# Substitutions in a helical minibinder against phosphoribosyl-ATP pyrophosphatase

A tyrosine at the start of a helix, just past a loop of serines, is the landmark of this site on bacterial phosphoribosyl-ATP pyrophosphatase, an enzyme of histidine biosynthesis. Beside it lies a hydrophobic surface bordered by charged residues, which a 64-residue minibinder meets with two helices.

Target sequence: MPENDIFKKLFAVLESRKSAEPSSSYVASLYANGTEKINSKITEEASEVCEAAMETDKKHLVHEICDLIFHTLVLAEHREITLSEIEAELARRFGTSGIEEKVSRPVKKDAAHKENKENNNAS

Starting binder sequence: MNSSDEFEEALFMAFADALEEHVEEKIEEEGDEMTDEDKEGLRAEPQLVRAAFEAYFAEKRARQ

Predicted starting complex, target first:
Amino acid sequence: MPENDIFKKLFAVLESRKSAEPSSSYVASLYANGTEKINSKITEEASEVCEAAMETDKKHLVHEICDLIFHTLVLAEHREITLSEIEAELARRFGTSGIEEKVSRPVKKDAAHKENKENNNAS
Amino acid sequence: MNSSDEFEEALFMAFADALEEHVEEKIEEEGDEMTDEDKEGLRAEPQLVRAAFEAYFAEKRARQ
Repeated sequence: MPENDIFKKLFAVLESRKSAEPSSSYVASLYANGTEKINSKITEEASEVCEAAMETDKKHLVHEICDLIFHTLVLAEHREITLSEIEAELARRFGTSGIEEKVSRPVKKDAAHKENKENNNAS
Repeated sequence: MNSSDEFEEALFMAFADALEEHVEEKIEEEGDEMTDEDKEGLRAEPQLVRAAFEAYFAEKRARQ
């Protein structure tokens, strides 16, 4: 059964904008200007998140966080990184973080490091 | 689940709102270099996003 989540829909829209005219699409204009422009927007949105974080209005902070996520997803689409690749990395980190949180000490422990390597190679 | 669907819909609306804000900011900052057709296309883009998400949630509700 196909998964119809919101991020899949968002990526489909972002992909569709690659063929749109840059003069009439905000997203297409980002693609046309390239990675440096998209990076600039990401930096700007990150600054706006930090500014909003100093405010008491949490709704504004949520909106700025969504702006940052949006532009990082635009970057991902521009560089042809799939949503599945992002999800796989997050899932990997969630499992790894659970192991490291149990240890709670420096990563010097070979078991935690070996488990990461074994998950990547053996499993 | 209705509460999970309501959260997803709220999240999508935040993305659509953010895109609309960026579109209007771009028009405000660069509008002197734009044709009316370019501005119309820019303003239509957030509506495309809203329509796609609304269709997604309408379809999801119809399946449940």

Every structure and effect on binding described here comes from a predictive model, and none has been measured. Each variant is made from, and compared with, the best design so far, called the reference.

## Glutamate 45 to tryptophan

Changing the binder's glutamate 45 to tryptophan is predicted to weaken binding. From the second helix, the glutamate forms a salt bridge with target Arg17 and hydrogen bonds to target Ser25 and the backbone of Tyr26, the landmark tyrosine, and Val27. The model cannot place the variant confidently, but an indole has no way to reproduce a carboxylate's interactions. The starting design remains the reference.

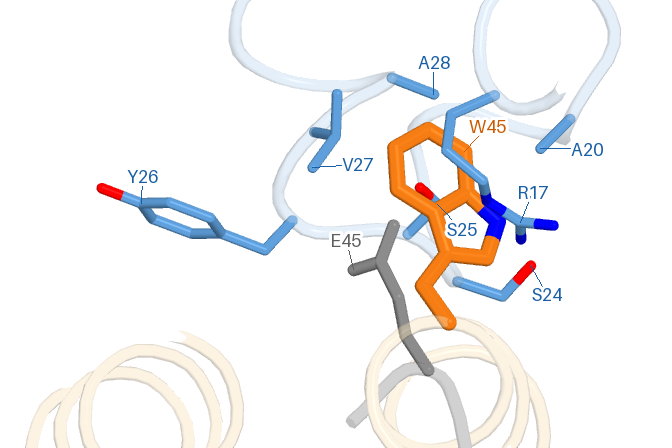
Glutamate 45 to tryptophan, laid onto the earlier pose, with the old side chain gray, the new one orange, and target residues including Arg17, Ser25 and Tyr26 blue. Dashes in these pictures mark polar contacts in a single prediction; some don't hold up in repeat predictions, and the text doesn't count them.

## Aspartate 38 to leucine and glycine 41 to histidine

The variant combining aspartate 38 to leucine with glycine 41 to histidine ranks lower. Both second-helix positions face the serine loop: binder Asp38 hydrogen bonds to target Ser23, and binder Gly41 grazes target Ser24. The new arrangement is uncertain, and the cost could come from the lost hydrogen bond, the added bulk or both.

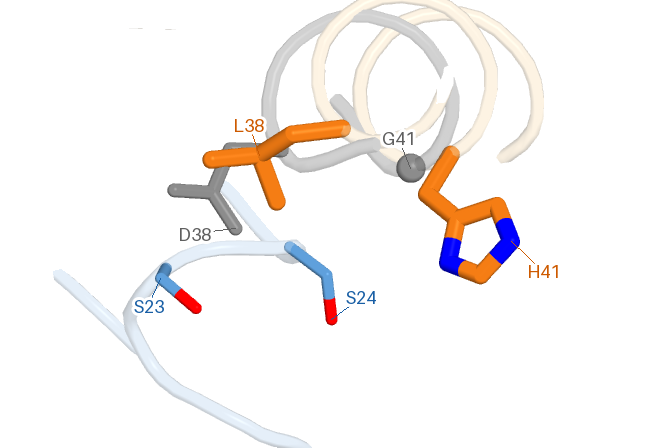
Aspartate 38 to leucine and glycine 41 to histidine, beside target Ser23 and Ser24.

## Tyrosine 56 to leucine

Substituting tyrosine 56 to leucine leaves the ranking about the same. The tyrosine, late in the second helix, lies against target Asp5 and Lys9. Leucine's contacts cannot be assigned reliably, though the result suggests that the aromatic ring is dispensable in this design. The reference keeps its tyrosine.

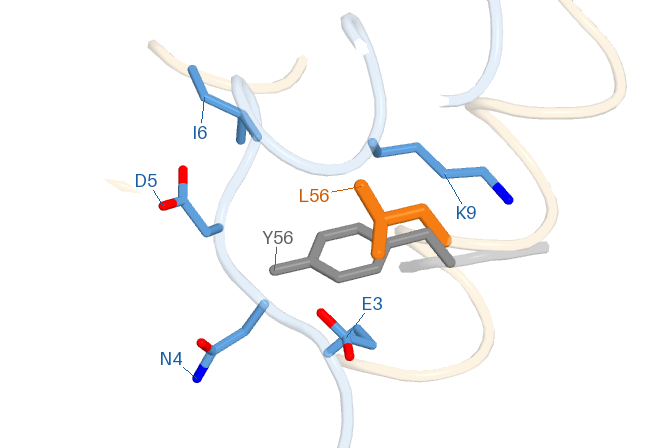
Tyrosine 56 to leucine, with target Asp5, Ile6 and Lys9.

## Glycine 41 to isoleucine

With glycine 41 to isoleucine, the design is less likely to bind, by the model. Glycine only skims target Ser24, and no dependable pose emerges for the variant. Both variants that enlarge this position rank lower, so there may be little room between the helix and the loop.

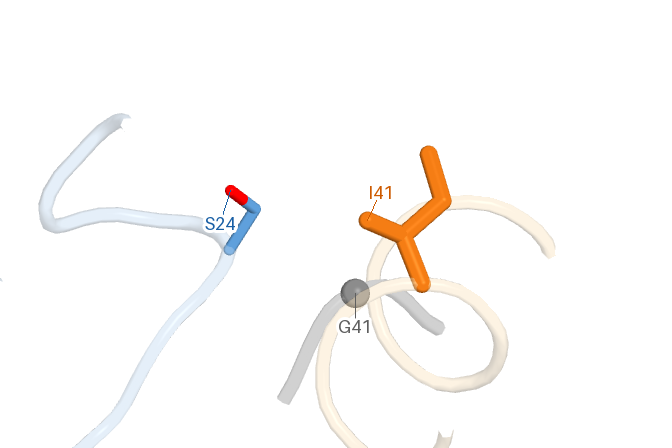
Glycine 41 to isoleucine, next to target Ser24.

## Glutamate 45 to alanine

Trimming the binder's glutamate 45 to alanine lowers the ranking. A methyl group can neither pair with target Arg17 nor accept hydrogen bonds from the backbone of target Tyr26 and Val27, and the variant's placement is unresolved. Since small and large replacements both fare worse, the missing carboxylate is a likelier cause than crowding.

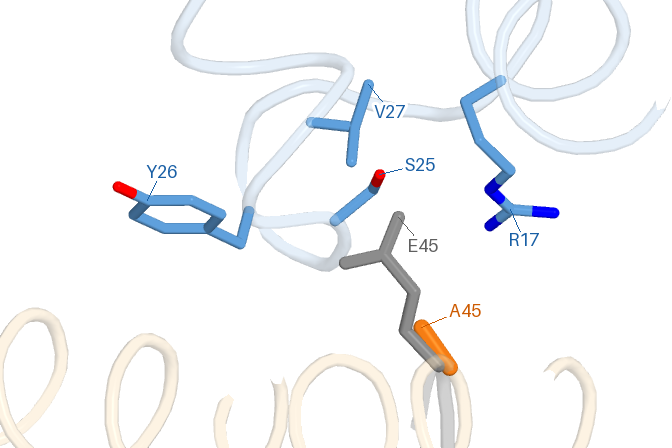
Glutamate 45 to alanine, overlaid on the earlier pose, with target Arg17, Ser25, Tyr26 and Val27.

## Leucine 11 to glutamate

Weaker binding is predicted for leucine 11 to glutamate. This first-helix leucine makes only glancing contact with target Ile6 and Cys66. There is no trustworthy geometry for the glutamate, but a charge at the edge of this nonpolar surface would probably shed water without finding a partner.

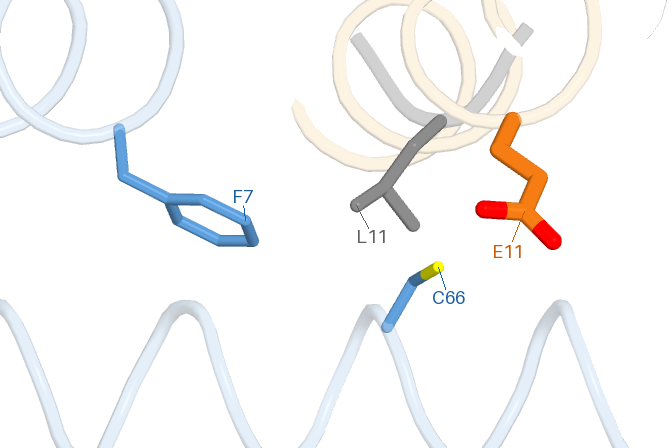
Leucine 11 to glutamate, near target Phe7 and Cys66.

## Alanine 18 to valine

Changing alanine 18 to valine is predicted to strengthen binding. From the first helix, alanine rests against target Asp67, while valine keeps that contact and also reaches target Cys66 and Phe70. Its extra methyl groups appear to fill spare space against the target helix. This variant becomes the reference.

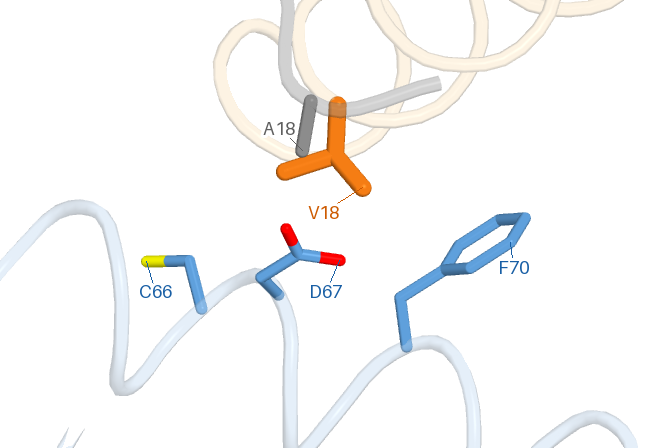
Alanine 18 to valine, with target Cys66, Asp67 and Phe70.

## Leucine 19 to aspartate

The substitution of leucine 19 to aspartate ranks far lower than the new reference. Leucine sits against the rings of target Tyr26 and Phe70. The model finds no convincing placement for the variant, plausibly because aspartate removes hydrophobic contact and brings a charge into an aromatic setting.

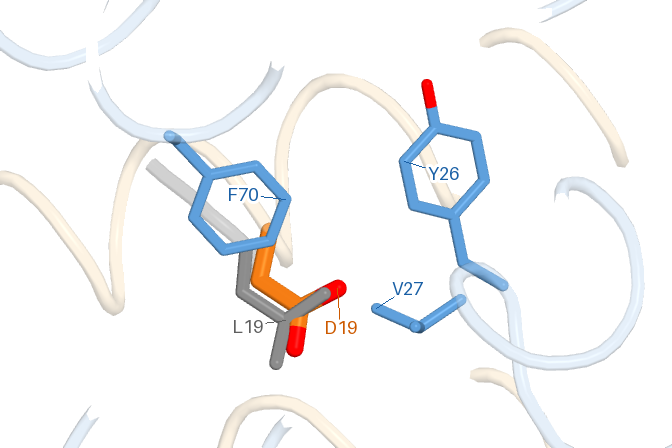
Leucine 19 to aspartate, with target Tyr26, Val27 and Phe70.

## Leucine 19 to phenylalanine

By the model, leucine 19 to phenylalanine makes this design far less likely to bind. An aromatic ring is chemically a reasonable partner for the leucine's neighbours, target Tyr26 and Phe70, and without a reliable pose the contacts do not explain the drop. The larger side chain may fit poorly among the binder residues of this particular reference.

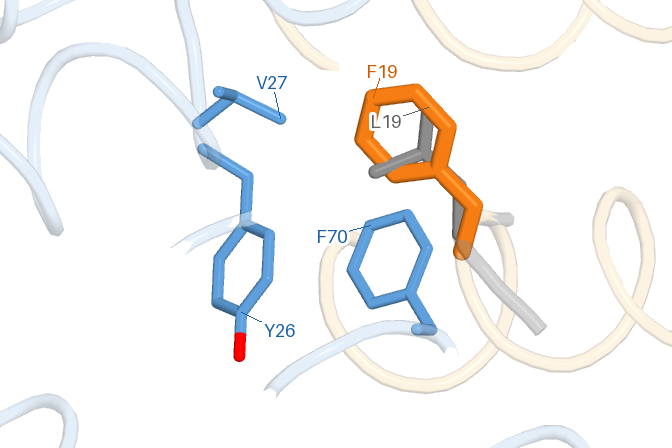
Leucine 19 to phenylalanine, beside target Tyr26, Val27 and Phe70.

## Phenylalanine 15 to valine and glutamate 45 to asparagine

Together, phenylalanine 15 to valine and glutamate 45 to asparagine are predicted to weaken binding greatly. Binder Phe15 covers target Leu10, Ile69 and Phe70, and valine offers less surface. Asparagine is shorter than glutamate and lacks the charge to pair with target Arg17. The complex is too uncertain to inspect, and the loss cannot be divided between the substitutions.

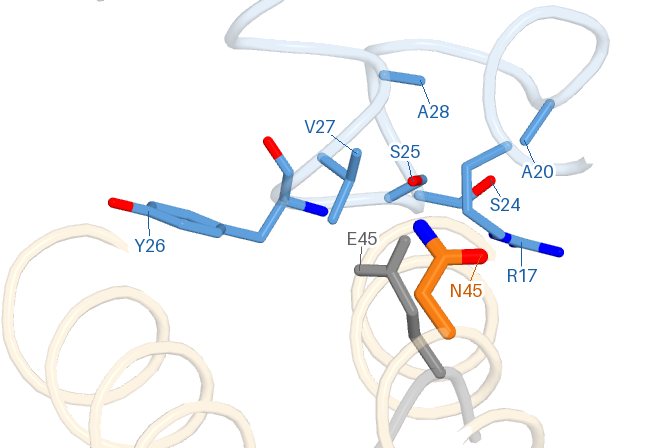
Glutamate 45 to asparagine, superimposed on the earlier pose, with target Arg17, Ser25, Tyr26 and Val27.

## Glutamate 45 to tryptophan with valine 18

Made in the reference carrying Val18, glutamate 45 to tryptophan ranks far lower. Again the carboxylate that engages target Arg17, Ser25 and the adjoining backbone is gone, and the model settles on no clear binding mode. Better packing on the first helix apparently cannot replace this polar anchor on the second.

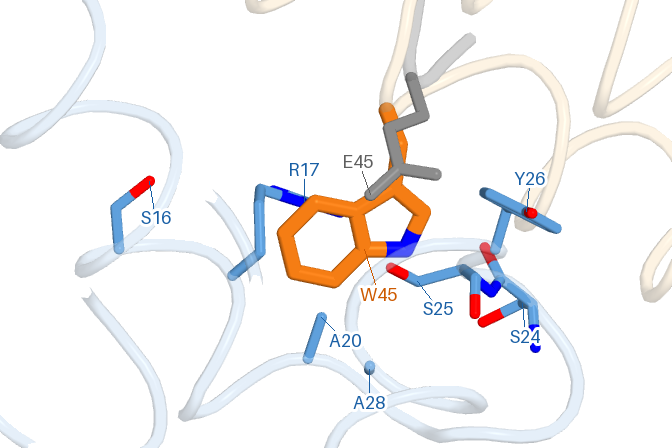
Glutamate 45 to tryptophan, set onto the earlier pose, with target Arg17, Ser24, Ser25 and Tyr26.

## Alanine 14 to phenylalanine

Enlarging alanine 14 to phenylalanine gives a variant that ranks lower. The alanine's methyl group lies directly against target Cys66. Where the ring would go is unclear, but the helices may approach too closely here to admit it.

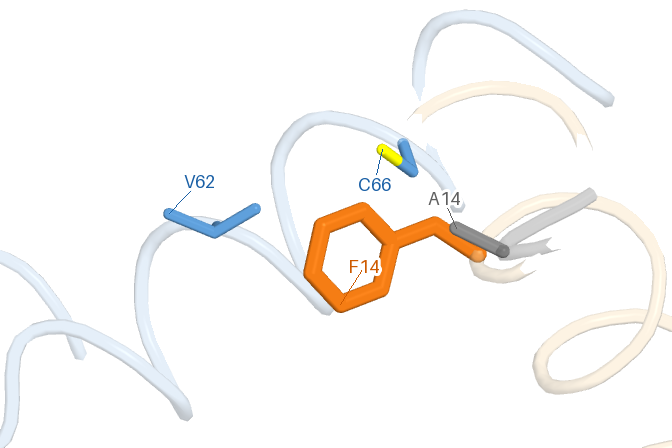
Alanine 14 to phenylalanine, near target Val62 and Cys66.

## Tyrosine 56 to lysine

The model rates tyrosine 56 to lysine as less likely to bind. In this reference the tyrosine touches target Asp5 and Ile6, whereas lysine lies against target Lys9. Nearby, binder Phe53 loses target Ile6 and Leu10, binder Phe12 trades target Phe7 for Lys9, and binder Leu11 gains target Ile6. Since leucine is tolerated in the starting design, the trouble may be a positive charge beside another lysine, together with the disturbed packing.

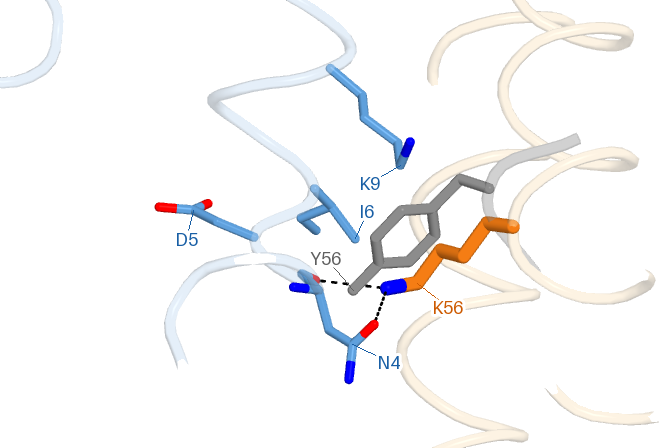
Tyrosine 56 to lysine, with target Asp5, Ile6 and Lys9.

## Phenylalanine 15 to isoleucine

Predicted binding is essentially unchanged by phenylalanine 15 to isoleucine. Isoleucine keeps target Phe70 and picks up Cys66 but gives up Leu10 and Ile69, while binder Val18 loses touch with target Phe70. This patch seems to accept more than one large hydrophobic shape. Phe15 stays in the reference.

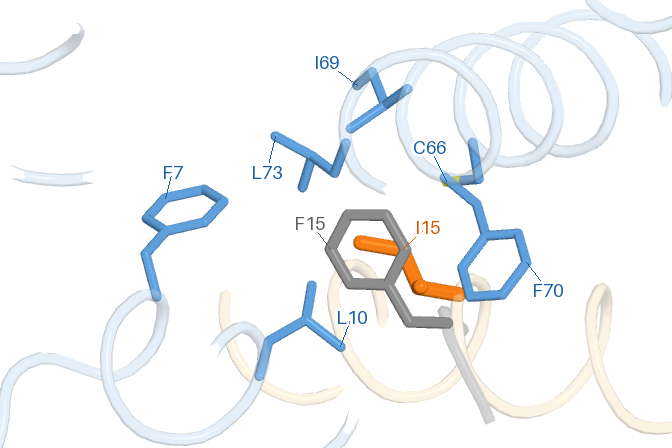
Phenylalanine 15 to isoleucine, among target Leu10, Cys66, Ile69 and Phe70.

## Valine 23 to asparagine

A large fall in rank follows valine 23 to asparagine. This first-helix valine only brushes target Tyr26, and the variant cannot be positioned with confidence, so the contacts do not account for the size of the effect. Asparagine might destabilize the helix or the binder's own hydrophobic packing.

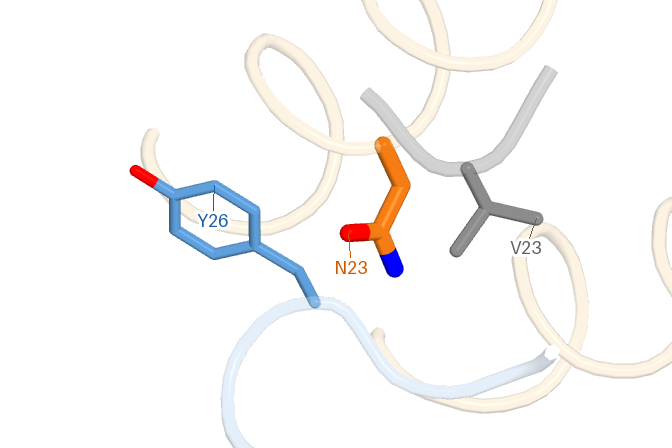
Valine 23 to asparagine, beside target Tyr26.

## Valine 49 to leucine

With valine 49 to leucine, the design is more likely to bind, by the model. From the second helix, valine scarcely reaches target Val13, while leucine settles against both target Leu10 and Val13. The longer side chain probably closes a hydrophobic gap, and leucine also tends to suit a helix better. Leu49 joins Val18 in the reference.

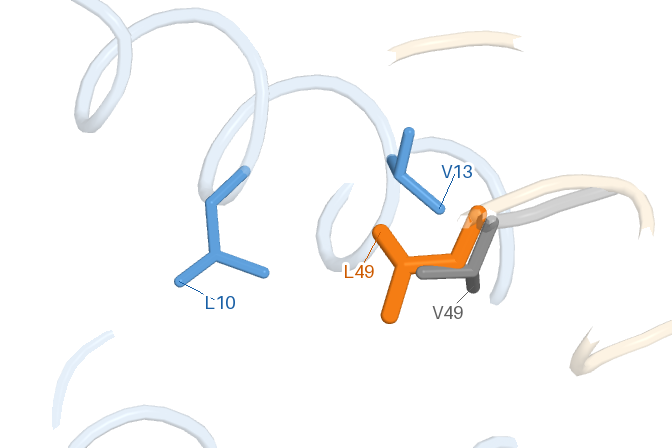
Valine 49 to leucine, with target Leu10 and Val13.

## Phenylalanine 12 to alanine

Reducing phenylalanine 12 to alanine is predicted to strengthen binding. The ring contacts target Ile6 and Phe7, whereas alanine retains only a light touch on Ile6. In its place, binder Leu11 engages both residues, and binder Phe53 gains target Lys9. The bulky ring may have been keeping its neighbours from seating well. Ala12 is carried forward.

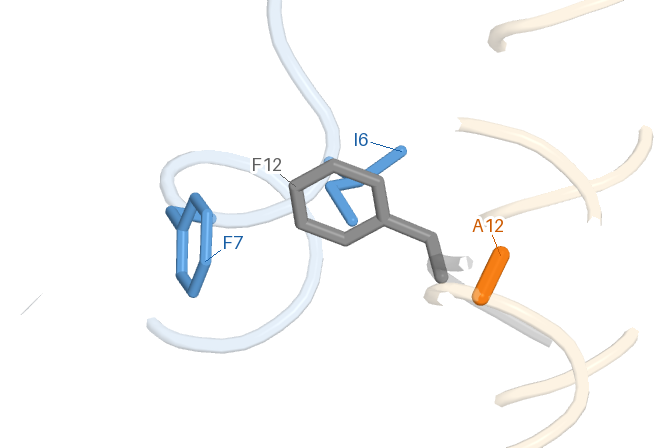
Phenylalanine 12 to alanine, near target Ile6 and Phe7.

## Leucine 19 to phenylalanine and histidine 22 to aspartate

The variant pairing leucine 19 to phenylalanine with histidine 22 to aspartate ranks higher and becomes the reference. Phe19 keeps leucine's contacts with target Tyr26 and Phe70 and adds Val27. Binder Asp22 still touches target Tyr26 but gives up histidine's hydrogen bonds to target Tyr26 and Asp67 and its contact with His71. It also brings a negative charge near the target's own Glu45 and Asp67.

Elsewhere, binder Val23 and Lys26 close in on target Tyr26, and binder Glu25 approaches the like-charged target Glu44. Binder Val18 loses target Phe70, and binder Phe53 loses target Leu10.

Closer packing around the tyrosine may outweigh the electrostatic cost, but neither substitution can be credited alone. Phe19 by itself ranks far lower in the earlier reference, so its effect seems to depend on context, which could mean binder Asp22, Ala12, Leu49 or a combination.

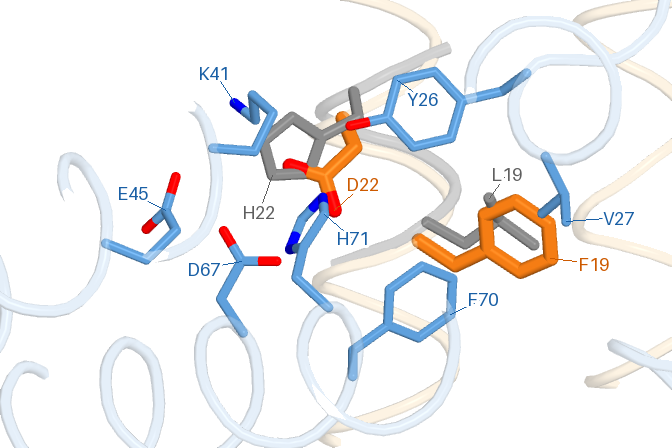
Leucine 19 to phenylalanine and histidine 22 to aspartate, with target Tyr26, Val27, Glu45, Asp67, Phe70 and His71.

## The design with Ala12, Val18, Phe19, Asp22 and Leu49

The best design overall carries phenylalanine 12 to alanine, alanine 18 to valine, leucine 19 to phenylalanine, histidine 22 to aspartate and valine 49 to leucine. It ranks far higher than the start, and its interface is predicted with confidence. In that modelled complex, binder Glu21 also hydrogen bonds to target His63, and binder Glu25 forms a salt bridge with target Lys41.

Final binder sequence: MNSSDEFEEALAMAFADVFEEDVEEKIEEEGDEMTDEDKEGLRAEPQLLRAAFEAYFAEKRARQ

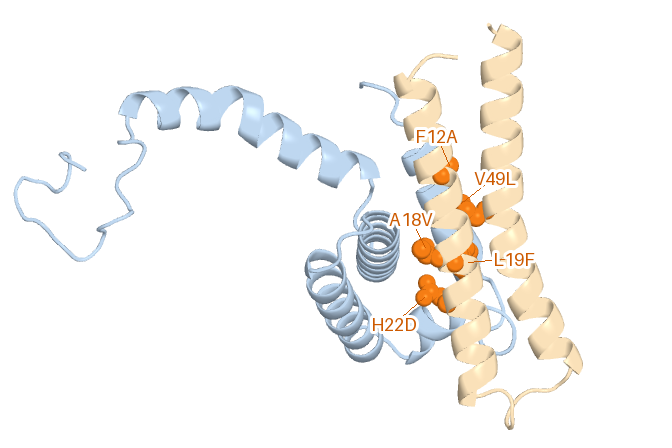
The whole final complex, with the target pale blue, the binder pale orange and the side chains that differ from the start as orange spheres.

## What the predictions favor at this site

The predictions favor a polar anchor beside a closely fitted hydrophobic face. The anchor is a glutamate at binder position 45, engaging target Arg17, Ser25 and the backbone of Tyr26 and Val27; every variant that replaces it ranks lower. Along the serine loop, glycine is preferred at binder position 41, and Asp38 supplies a hydrogen bond whose value is not tested separately.

On the binder's hydrophobic face, size appears to matter position by position. The model favors valine at 18 against the target helix bearing Cys66 and Asp67, leucine at 49 against target Leu10 and Val13, and either phenylalanine or isoleucine at 15 against target Phe70. Binder positions 12 and 14 do better with alanine than with phenylalanine. Position 19 calls for a hydrophobic side chain against target Tyr26 and Phe70, with phenylalanine favored only in the design that also has Asp22, Ala12 and Leu49.

The binder changes to avoid, by these predictions, are loss of the carboxylate at 45, bulk at 14 or 41, acidic residues at 11 or 19, asparagine in place of valine at 23, and lysine at 56 next to target Lys9.